The target was a nuclear transport factor 2 family protein from Actinomycetes.

Target sequence: MPSNATATGPRVAGTVRPRDVSSLPRARPARWTGCMTDQISREDRRVAESDIARLVHTYCHRLDAGDFDAVAAMFEHATWQLSSEIVTTGSAEKTAVLQEAMMLHDGKPGTRHMVSNLVVDVAGDGQTARSLSYVLTSQVAPGFPLQLISQARYEDTFSNRNGQWRFASRVVHSDGVGDMSHHQKGAAG

Starting nanobody (VHH), numbered sequentially along the chain: QVQLQESGGGSVQAGGSLRLSCVASGSISSIKLMDWYRQAPGKQRELVAGISSRGITYYGDFVKGRFTISRDNAKNTVYLQMDSLKPEDTAVYYCAAINFPNIEVAIAYWGHGTQVTVSS

In silico complex, binder last:
Amino acid sequence: MPSNATATGPRVAGTVRPRDVSSLPRARPARWTGCMTDQISREDRRVAESDIARLVHTYCHRLDAGDFDAVAAMFEHATWQLSSEIVTTGSAEKTAVLQEAMMLHDGKPGTRHMVSNLVVDVAGDGQTARSLSYVLTSQVAPGFPLQLISQARYEDTFSNRNGQWRFASRVVHSDGVGDMSHHQKGAAG
Amino acid sequence: QVQLQESGGGSVQAGGSLRLSCVASGSISSIKLMDWYRQAPGKQRELVAGISSRGITYYGDFVKGRFTISRDNAKNTVYLQMDSLKPEDTAVYYCAAINFPNIEVAIAYWGHGTQVTVSS
């Protein structure tokens, strides 16, 4: 989540300074010298890719915090396809889905959704984008030792509103599950 | 698994009311959401209303306060009270029971549908 998430995140080998993404400069002018109206610059494309990656990762932080209203807000203007026949459209519906689908242990699901292999493709005009990613979910909970419980892929689209990216759609492709008994209500059967 | 039976459909004039019922049977303890969807000829199926096992209700934008979803747990029945009906509400209405065997992925069990026809 949020601008208050100050990451003392993973370090690469060497002398890399800790990052503070909240202070990164943006709003650079286009640097194209050719006659290409409506196309974003390579620099603006890179910024868009970074902003989109932040959205995908912020979702995971909010979900794993059990902050389901905050997750639903990220998808306020988006469709969230739960199956070939079930697509959510409203924020109250999305919150209801999350509250019913996930168990909380002292207010937290005990999960870590770990996104990897994120590929982001921004359209040439900078107005839409798509991404594909893997997600592995681990869980630790009372009486439930650390283990992987889910493997899936996210297929996401995004729209640009006045320089601000937001989700437009999500399709989750489940590859398989492990022991879901401490995460999914009613899975203990 | 889960079996769903809708009833209460029929024909009414614009401005009228109908009450749809959906009775669930089988392995109903696993059901997390009970939804009503509708599908008119040539259109995609769309959410009308839903209710969670915790009682959270939600509605499609077109409903605009005209419909009310409720449930009776003793009868394993979900109701859709449809007031101020319009010809645009004409569709087959389907009950769906929804479970989540996976994070963020749903399985839906569907009823056979009940026809609602609203004449002008």
């Amino acid at each position: 989540m949020p601008s208050n998430a100050t990451a003392t995140g993973p370090r690469v080998a060497g002398t890399v300074r800790p990052r503070d993404v909240s202070s990164l400069p943006r709003a650079r002018p286009a640097r194209w010298t050719g006659c290409m109206t409506d196309q974003i610059s390579r620099e603006d494309r890179r910024v868009a890719e970074s902003d989109i990656a932040r959205l995908v990762h912020t979702y995971c932080h909010r979900l794993d915090a059990g902050d389901f209203d905050a997750v639903a807000a990220m998808f306020e203007h988006a469709t969230w396809q739960l199956s070939s026949e079930i697509v959510t459209t409203g924020s109250a519906e999305k919150t209801a889905v999350l509250q019913e689908a996930m168990m909380l242990h002292d207010g937290k699901p005990g999960t870590r959704h770990m996104v990897s292999n994120l590929v982001v493709d921004v359209a040439g005009d900078g107005q839409t984008a798509r991404s594909l990613s893997y997600v592995l979910t681990s869980q630790v909970a009372p009486g439930f030792p650390l283990q992987l419980i889910s493997q899936a892929r996210y297929e996401d689209t995004f729209s640009n509103r006045n320089g601000q990216w937001r989700f437009a759609s999500r399709v989750v492709h489940s590859d398989g599950v492990g022991d879901m008994s401490h995460h999914q209500k009613g899975a203990a059967g | 698994q889960v079996q769903l039976q809708e009833s209460g459909g029929g024909s009414v004039q614009a401005g009228g009311s109908l009450r749809l019922s959906c009775v669930a049977s089988g392995s109903i303890s696993s059901i997390k959401l009970m939804d009503w969807y509708r599908q008119a000829p040539g259109k995609q199926r769309e959410l009308v209303a839903g209710i969670s096992s915790r009682g959270i209700t939600y509605y499609g934008d077109f409903v605009k306060g005209r419909f009310t979803i409720s449930r009776d747990n003793a009868k394993n029945t979900v109701y859709l009270q449809m007031d101020s009906l319009k010809p645009e509400d004409t569709a087959v209405y389907y009950c769906a029971a929804i479970n989540f065997p996976n994070i963020e992925v749903a399985i839906a069990y569907w009823g056979h549908g009940t026809q609602v026809t609203v004449s002008s």

All structures and binding effects here were predicted by a computer model, and none was measured.

Trial 1 made the mutation A106L in the binder's CDR3, where the alanine lay against target L82 and shared a backbone-to-backbone hydrogen bond with it. The mutation was predicted to weaken binding and was dropped. The variant could not be placed reliably on the target. Since paired backbones sit close together, there may have been little room for leucine.

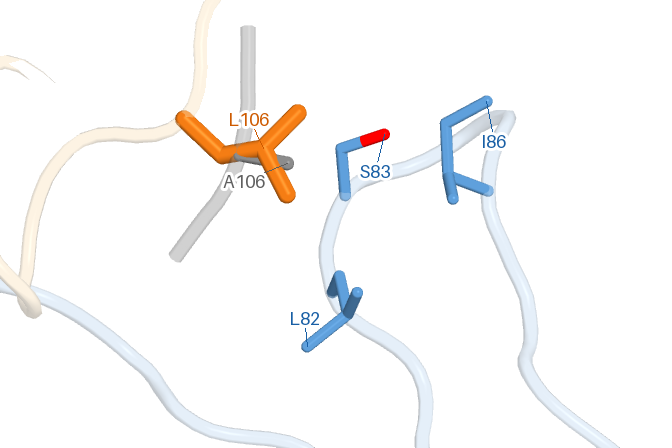
A106L laid onto the earlier pose near target L82, S83 and I86, with the old side chain gray, the new one orange and target residues blue. In every panel, a dashed line is a polar contact in that particular model; some don't hold up in repeat predictions, and the text doesn't count them.

Trial 2 tested I28T in CDR1, where the isoleucine had no consistent contact with the target. The computed effect was neutral, and the starting design remained the running best. Threonine made no lasting contact either, and although binder V105 lost touch with target V172, position 28 itself appeared to lie outside the interface.

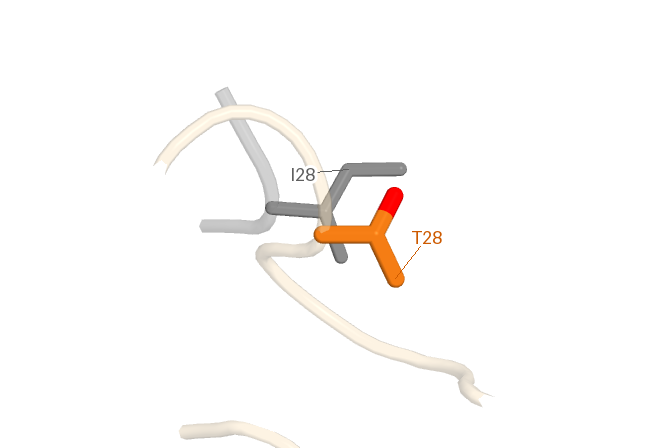
I28T, with no target residue close enough to draw.

Trial 3 combined L33I in CDR1, S52N in CDR2 and N102P in CDR3. L33 and S52 both touched target E100, the serine also through a hydrogen bond. N102 hydrogen-bonded to target S150, S174 and, by its backbone, Q184, and rested on V177. The set underperformed badly in silico and was discarded. No dependable pose emerged. Proline removes a backbone NH and restricts a loop's shape, but its effect could not be separated from the others.

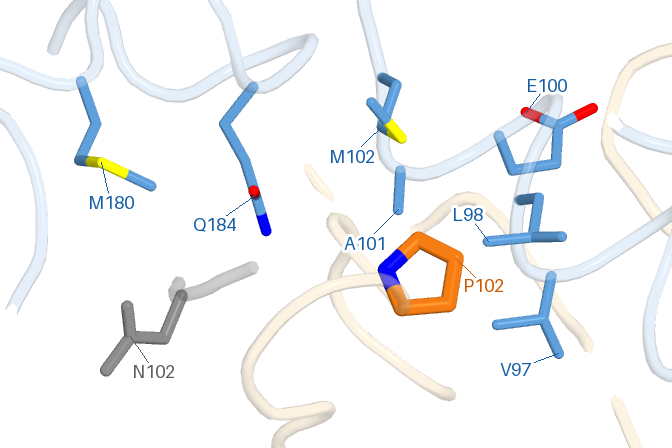
N102P laid onto the earlier pose among target V97, E100, A101, M180 and Q184.

Trial 4 introduced S52K with the CDR3 mutations F100Y and I103F. S52 bonded to target E100; F100 lay on target V97, E100 and A101, with a backbone hydrogen bond to Q184; and I103 touched target H113, T137, I149, M180 and H183. This combination was computed to be strongly unfavorable and was not kept. Its placement was uncertain. Every replacement was larger than the original, so crowding was one possible cause.

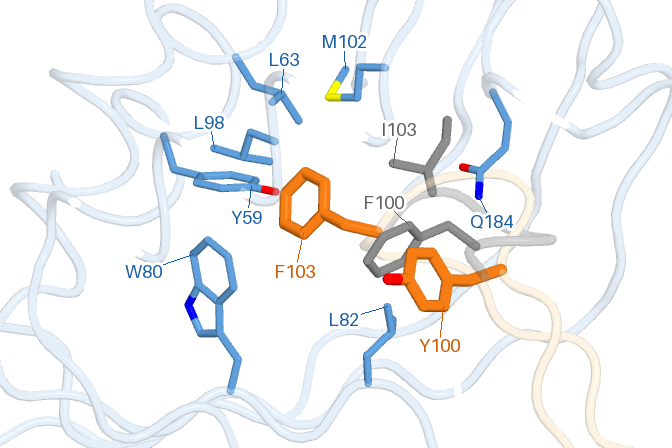
I103F and F100Y near target Y59, L63, W80, L82 and L98.

Trial 5 brought together L33V, F100L and I103L. L33 had touched target E100, F100 the target helix around V97, and I103 the target surface around I149 and M180. The mutations were expected to hurt, so the running best stood. Again the model found no trustworthy pose. Smaller side chains at 33 and 100 may have covered the helix less well, though no single mutation could be blamed.

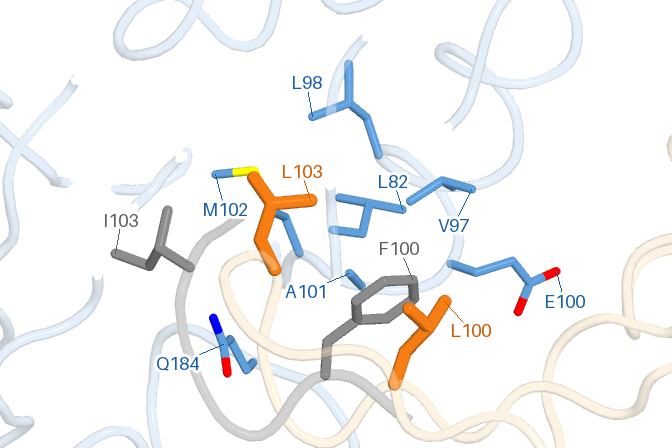
I103L and F100L beside target L82, V97, L98, A101 and M102.

Trial 6 returned to the alanine paired with the backbone of target L82, this time with A106W. The variant underperformed in silico and was set aside. Like the leucine variant, it had no reliable pose, which suggested that the starting CDR3 arrangement had little room for bulk here.

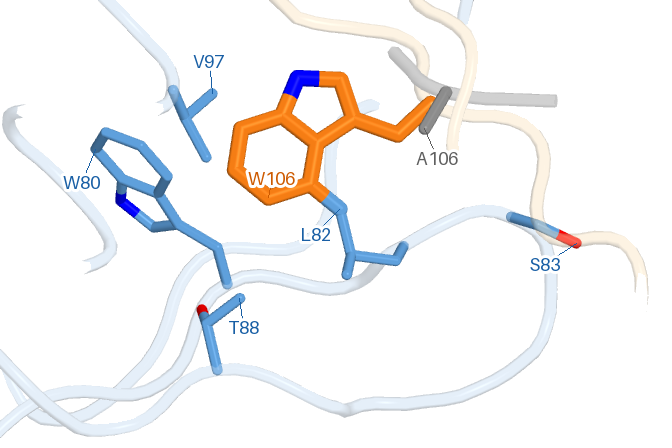
A106W near target W80, L82, S83, T88 and V97.

Trial 7 changed CDR3 with P101L, I103L and V105H. P101 only grazed target V177, M180 and Q184, I103 lay against the target patch that included H113, T137 and I149, and V105 touched target V172. Together they were predicted to strengthen binding greatly, and the variant became the running best.

L101 now rested on target V177, while L103 occupied a different, hydrophobic site formed by target L63, W80, L98 and A101. H105 hydrogen-bonded to the target backbone at Q151 and G176 and lay against S174, G176 and V177. Binder E104 also gained target A152, although binder S52 and N102 lost their hydrogen bonds to target E100 and S174, respectively. The loop seemed to have reseated, burying a leucine and adding a polar anchor. Credit belonged to the set, especially as I103L had also been part of the unfavorable trial 5.

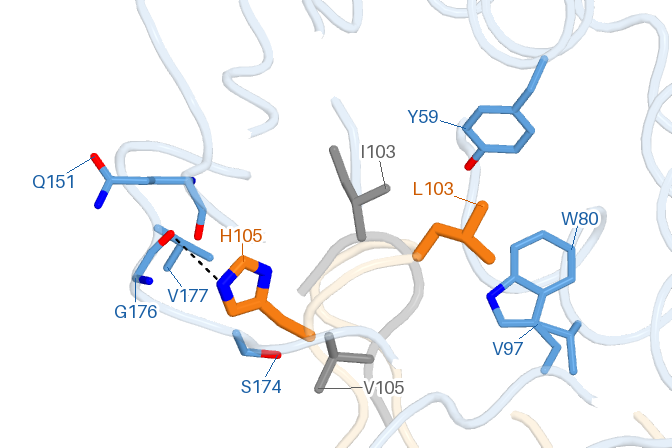
I103L and V105H with target Y59, W80, Q151, S174, G176 and V177.

Trial 8 tested H105F, replacing the histidine that bonded to the backbone of target Q151 and G176. It was computed to be highly unfavorable, and histidine stayed. The pose shifted, leaving F105 only brushing target L82, while binder L103 lost target L63 and binder E104 lost target A152. Phenylalanine has a ring but no hydrogen-bonding nitrogens, so it probably could not hold the loop in place.

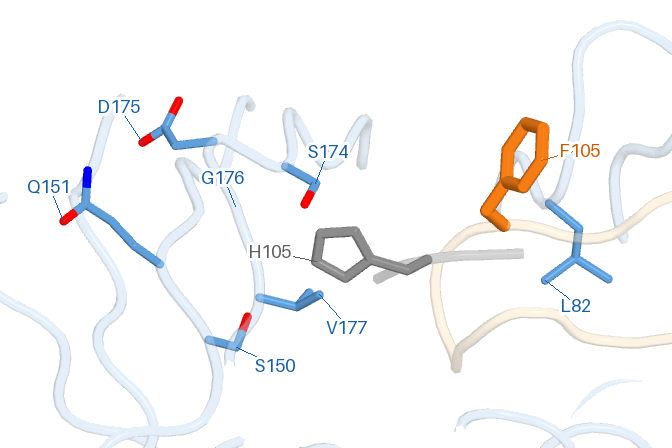
H105F with target L82, Q151, S174, G176 and V177.

Trial 9 made F100K, at a ring that by then covered target L82, V97, E100 and A101. A large loss of binding was predicted, and the mutation was rejected. In the altered pose, K100 made only glancing contact with target G189, and binder L103 left target W80. Despite the acidic target E100 nearby, this mostly nonpolar patch apparently suited a hydrophobic ring better than a charged chain.

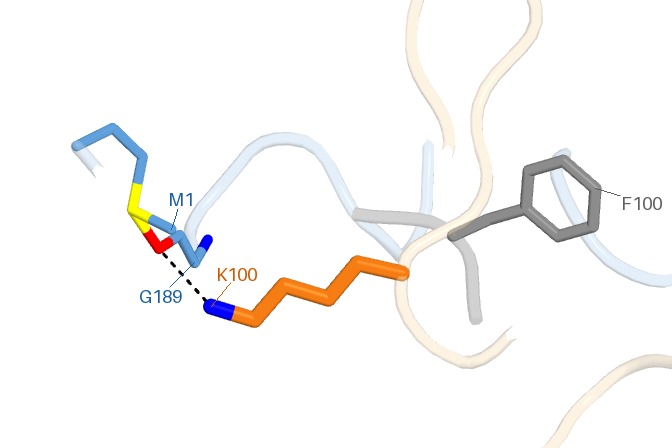
F100K, with the old binder laid onto the new pose, near target M1 and G189.

Trial 10 combined I56V and Y58Q in CDR2 with L101I. I56 had touched target A96, Y58 target A92, E93 and A96, and L101 target V177. The set was expected to hurt considerably and was not carried forward. The binder moved: V56 had no stable contact, Q58 hydrogen-bonded to target T89, and I101 scarcely reached target Q184. The new polar bond apparently did not make up for lost packing on the helix and V177.

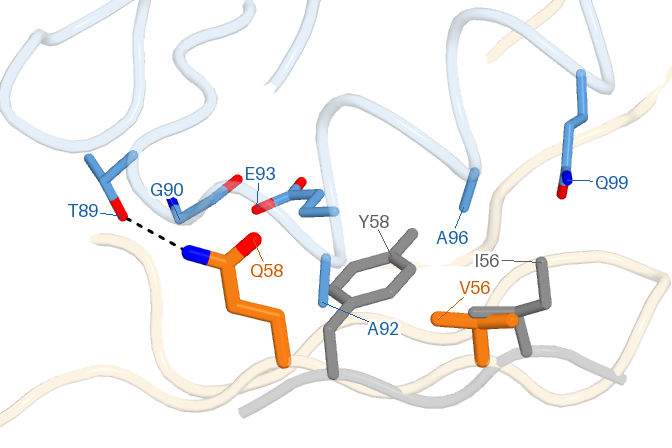
Y58Q and I56V beside target T89, A92, E93 and A96.

Trial 11 tested L103F at the leucine seated among target L63, W80, L98 and A101. The variant fell far short of the running best in silico, so leucine was retained. F103 kept target L63, L98 and A101 and added M102 and a backbone hydrogen bond to Q184, but it no longer touched W80. Binder F100 lost target L82, and binder H105 lost its bond to target G176. The larger, rigid ring probably fitted the pocket only by displacing its neighbors.

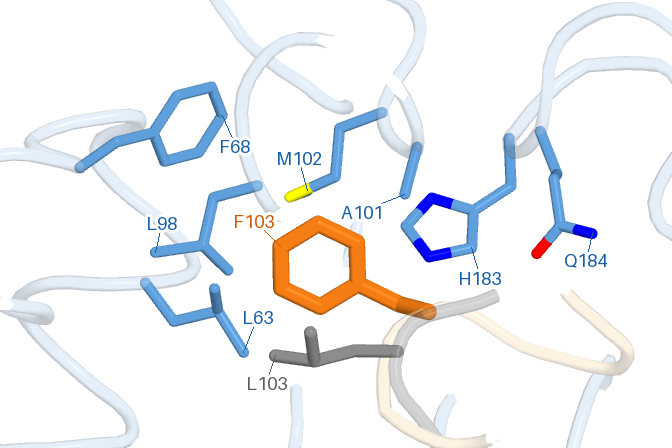
L103F among target L63, L98, A101, M102 and Q184.

Trial 12 made H105S, at the histidine lying along target S174, G176 and V177. This was predicted to weaken binding sharply and was dropped. S105 held no consistent contact, and binder F100 and E104 lost their packing against target L82 and Y154, respectively. Serine can form hydrogen bonds, but it was probably too short to reach histidine's partners.

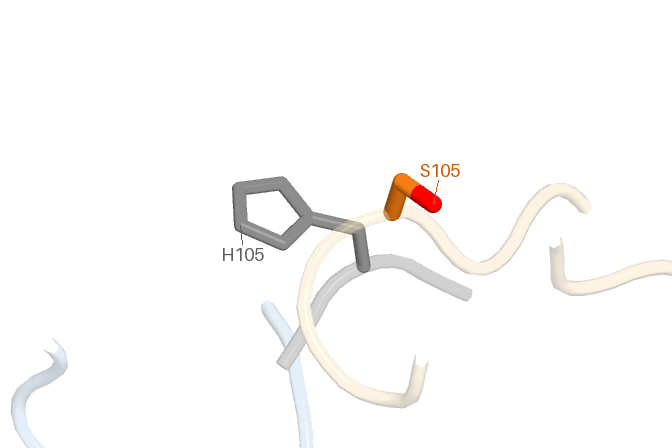
H105S, with the old binder laid onto the new pose and no target residue close enough to draw.

Trial 13 combined R54W in CDR2 with F100A and L101Q. R54 touched target Q99, bonded through its backbone to target E100 and sat near the like-charged target K185. F100 covered the target patch around V97, and L101 touched target V177. The computed effect was very unfavorable, leaving the running best unchanged. W54 kept the backbone bond and leaned on E100, while A100 and Q101 made backbone hydrogen bonds to target Q184. Any relief of charge repulsion was probably outweighed by lost hydrophobic contact in CDR3.

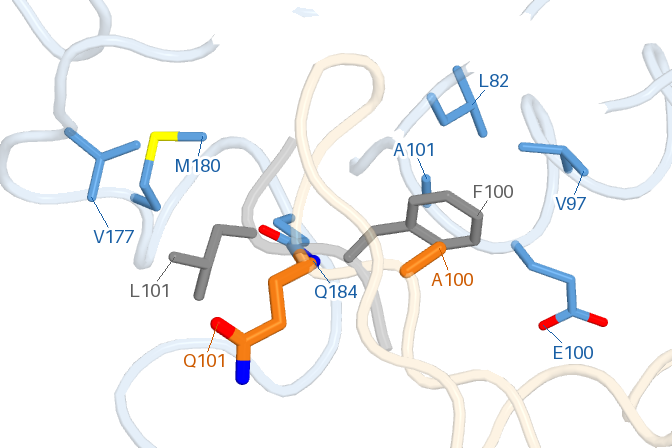
F100A and L101Q with target L82, V97, A101, V177 and Q184.

Trial 14 applied R54G, N102G and H105F. R54 had contacted target Q99 and E100, N102 had bonded to target S150 and touched M180, and H105 had bonded to the target backbone at Q151 and G176. The variant underperformed by a wide margin in silico and was discarded. The pose changed, with G54 and G102 making only backbone bonds, to target E100 and Q184, and F105 skimming target L82. H105F alone had already been very unfavorable, so little could be inferred about the glycines.

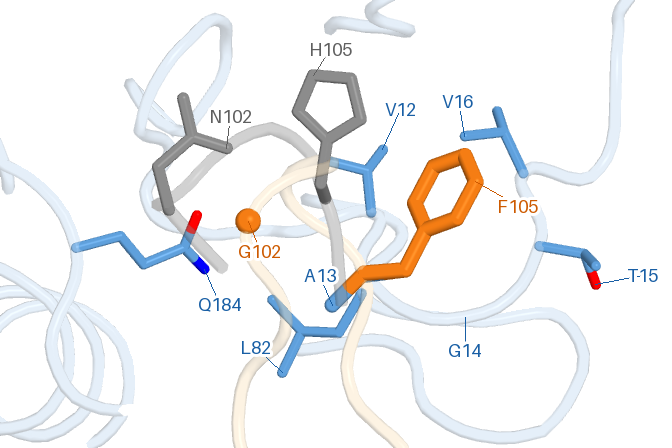
H105F and N102G near target L82, Q184 and the stretch from V12 to V16.

Trial 15 tried H105Y at the same backbone-bonding histidine. It was expected to hurt substantially and was not adopted. Y105 touched target S174 but made no hydrogen bond. Tyrosine is both aromatic and polar, yet its hydroxyl projects farther than histidine's nitrogens, suggesting that the site required a particular geometry.

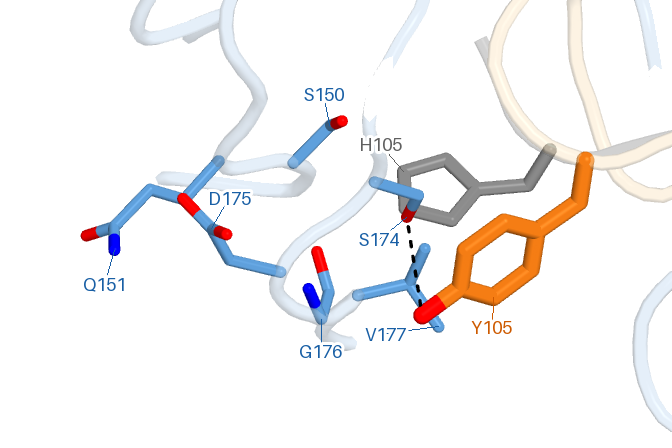
H105Y beside target Q151, S174, G176 and V177.

Trial 16 tested N102T, where the asparagine hydrogen-bonded to target S150 and touched M180. The variant outperformed the running best in silico and replaced it. T102 lay against target M180 and H183 without the S150 bond, so that bond appeared dispensable. Threonine's compact, branched side chain may have packed better or steadied the loop.

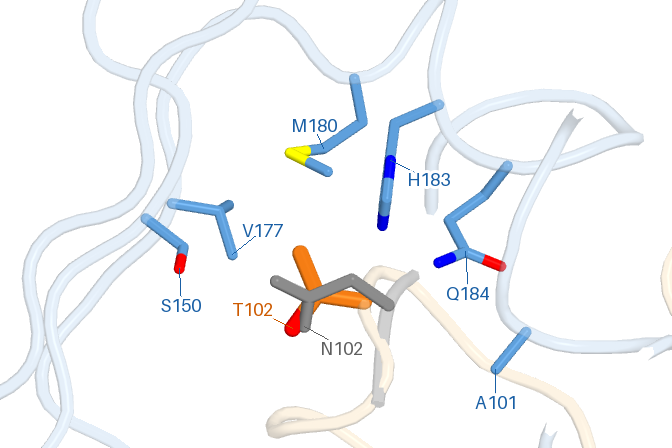
N102T with target S150, V177, M180 and H183.

Trial 17 repeated H105S on this new background, where the histidine hydrogen-bonded to target S174 and the G176 backbone and also touched V177. Binding was predicted to weaken greatly, and histidine was kept. Binder S105 and A106 paired with the backbone of target L82, while binder L101, L103 and E104 lost target V177, W80 and A152, respectively. These losses suggested that histidine helped position the whole loop.

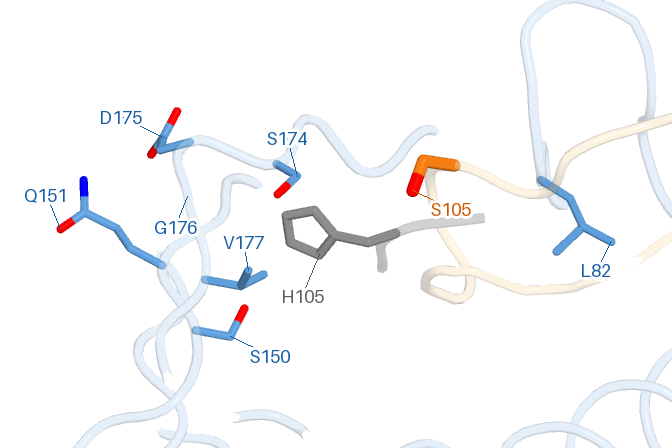
H105S with target L82, Q151, S174, G176 and V177.

Trial 18 made S53R in CDR2, where the serine hydrogen-bonded to target E100 through both its backbone and its side chain. The mutation was expected to help and was carried into the running best. R53 kept only the backbone bond, and binder F100 lost contact with target E100. The contacts did not explain the gain. Attraction between arginine and the glutamate was plausible, but no salt bridge appeared.

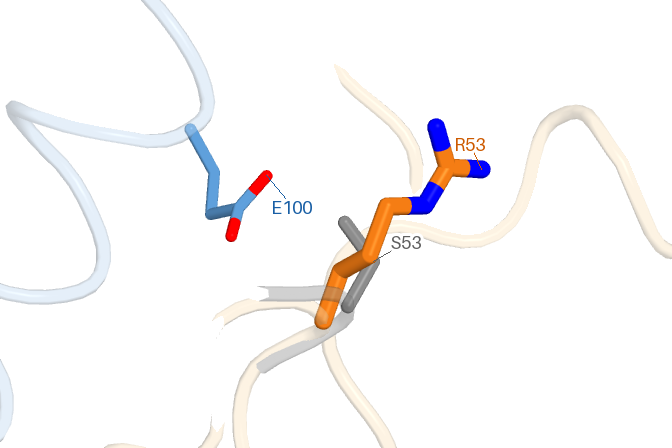
S53R next to target E100.

The overall best design came from trial 18 and carried S53R, P101L, N102T, I103L and V105H. It far outperformed the starting nanobody in silico, and its interface was predicted with confidence.

Final sequence: QVQLQESGGGSVQAGGSLRLSCVASGSISSIKLMDWYRQAPGKQRELVAGISRRGITYYGDFVKGRFTISRDNAKNTVYLQMDSLKPEDTAVYYCAAINFLTLEHAIAYWGHGTQVTVSS

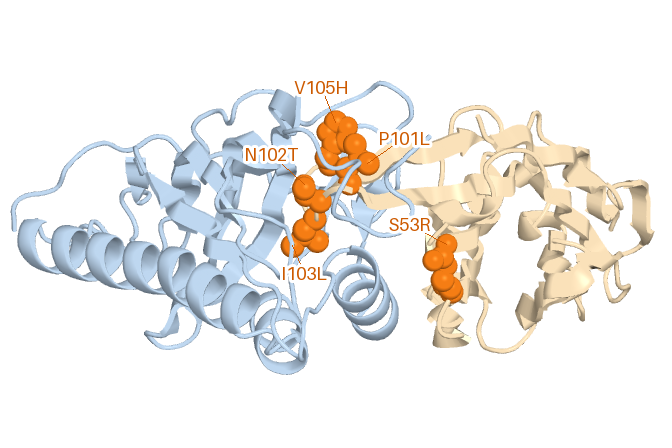
The whole final complex, with the target pale blue, the binder pale orange and side chains that differ from the start as orange spheres.

For this target, the predictions favored an interface carried by CDR3. Binder position 100 suited a hydrophobic ring over target L82, V97 and A101, and position 103 a leucine among target L63, W80, L98, A101 and M102. Position 105 called for histidine, hydrogen-bonded to target S174 and lying against V177. Between them, the best design had leucine at 101 on target V177 and a compact threonine at 102 against target S150 and M180. Binder E104, never mutated, hydrogen-bonded to target H113 and Y154.

Outside CDR3, the predictions favored arginine over serine at 53. The binder backbone at 53 and 54 held target E100, while binder I56 and Y58 covered the target helix at A92 and A96, though their individual worth was not isolated. The predictions argued against lysine at 100, phenylalanine at 103, serine, phenylalanine or tyrosine at 105 and, at least in the starting loop, bulky residues at 106.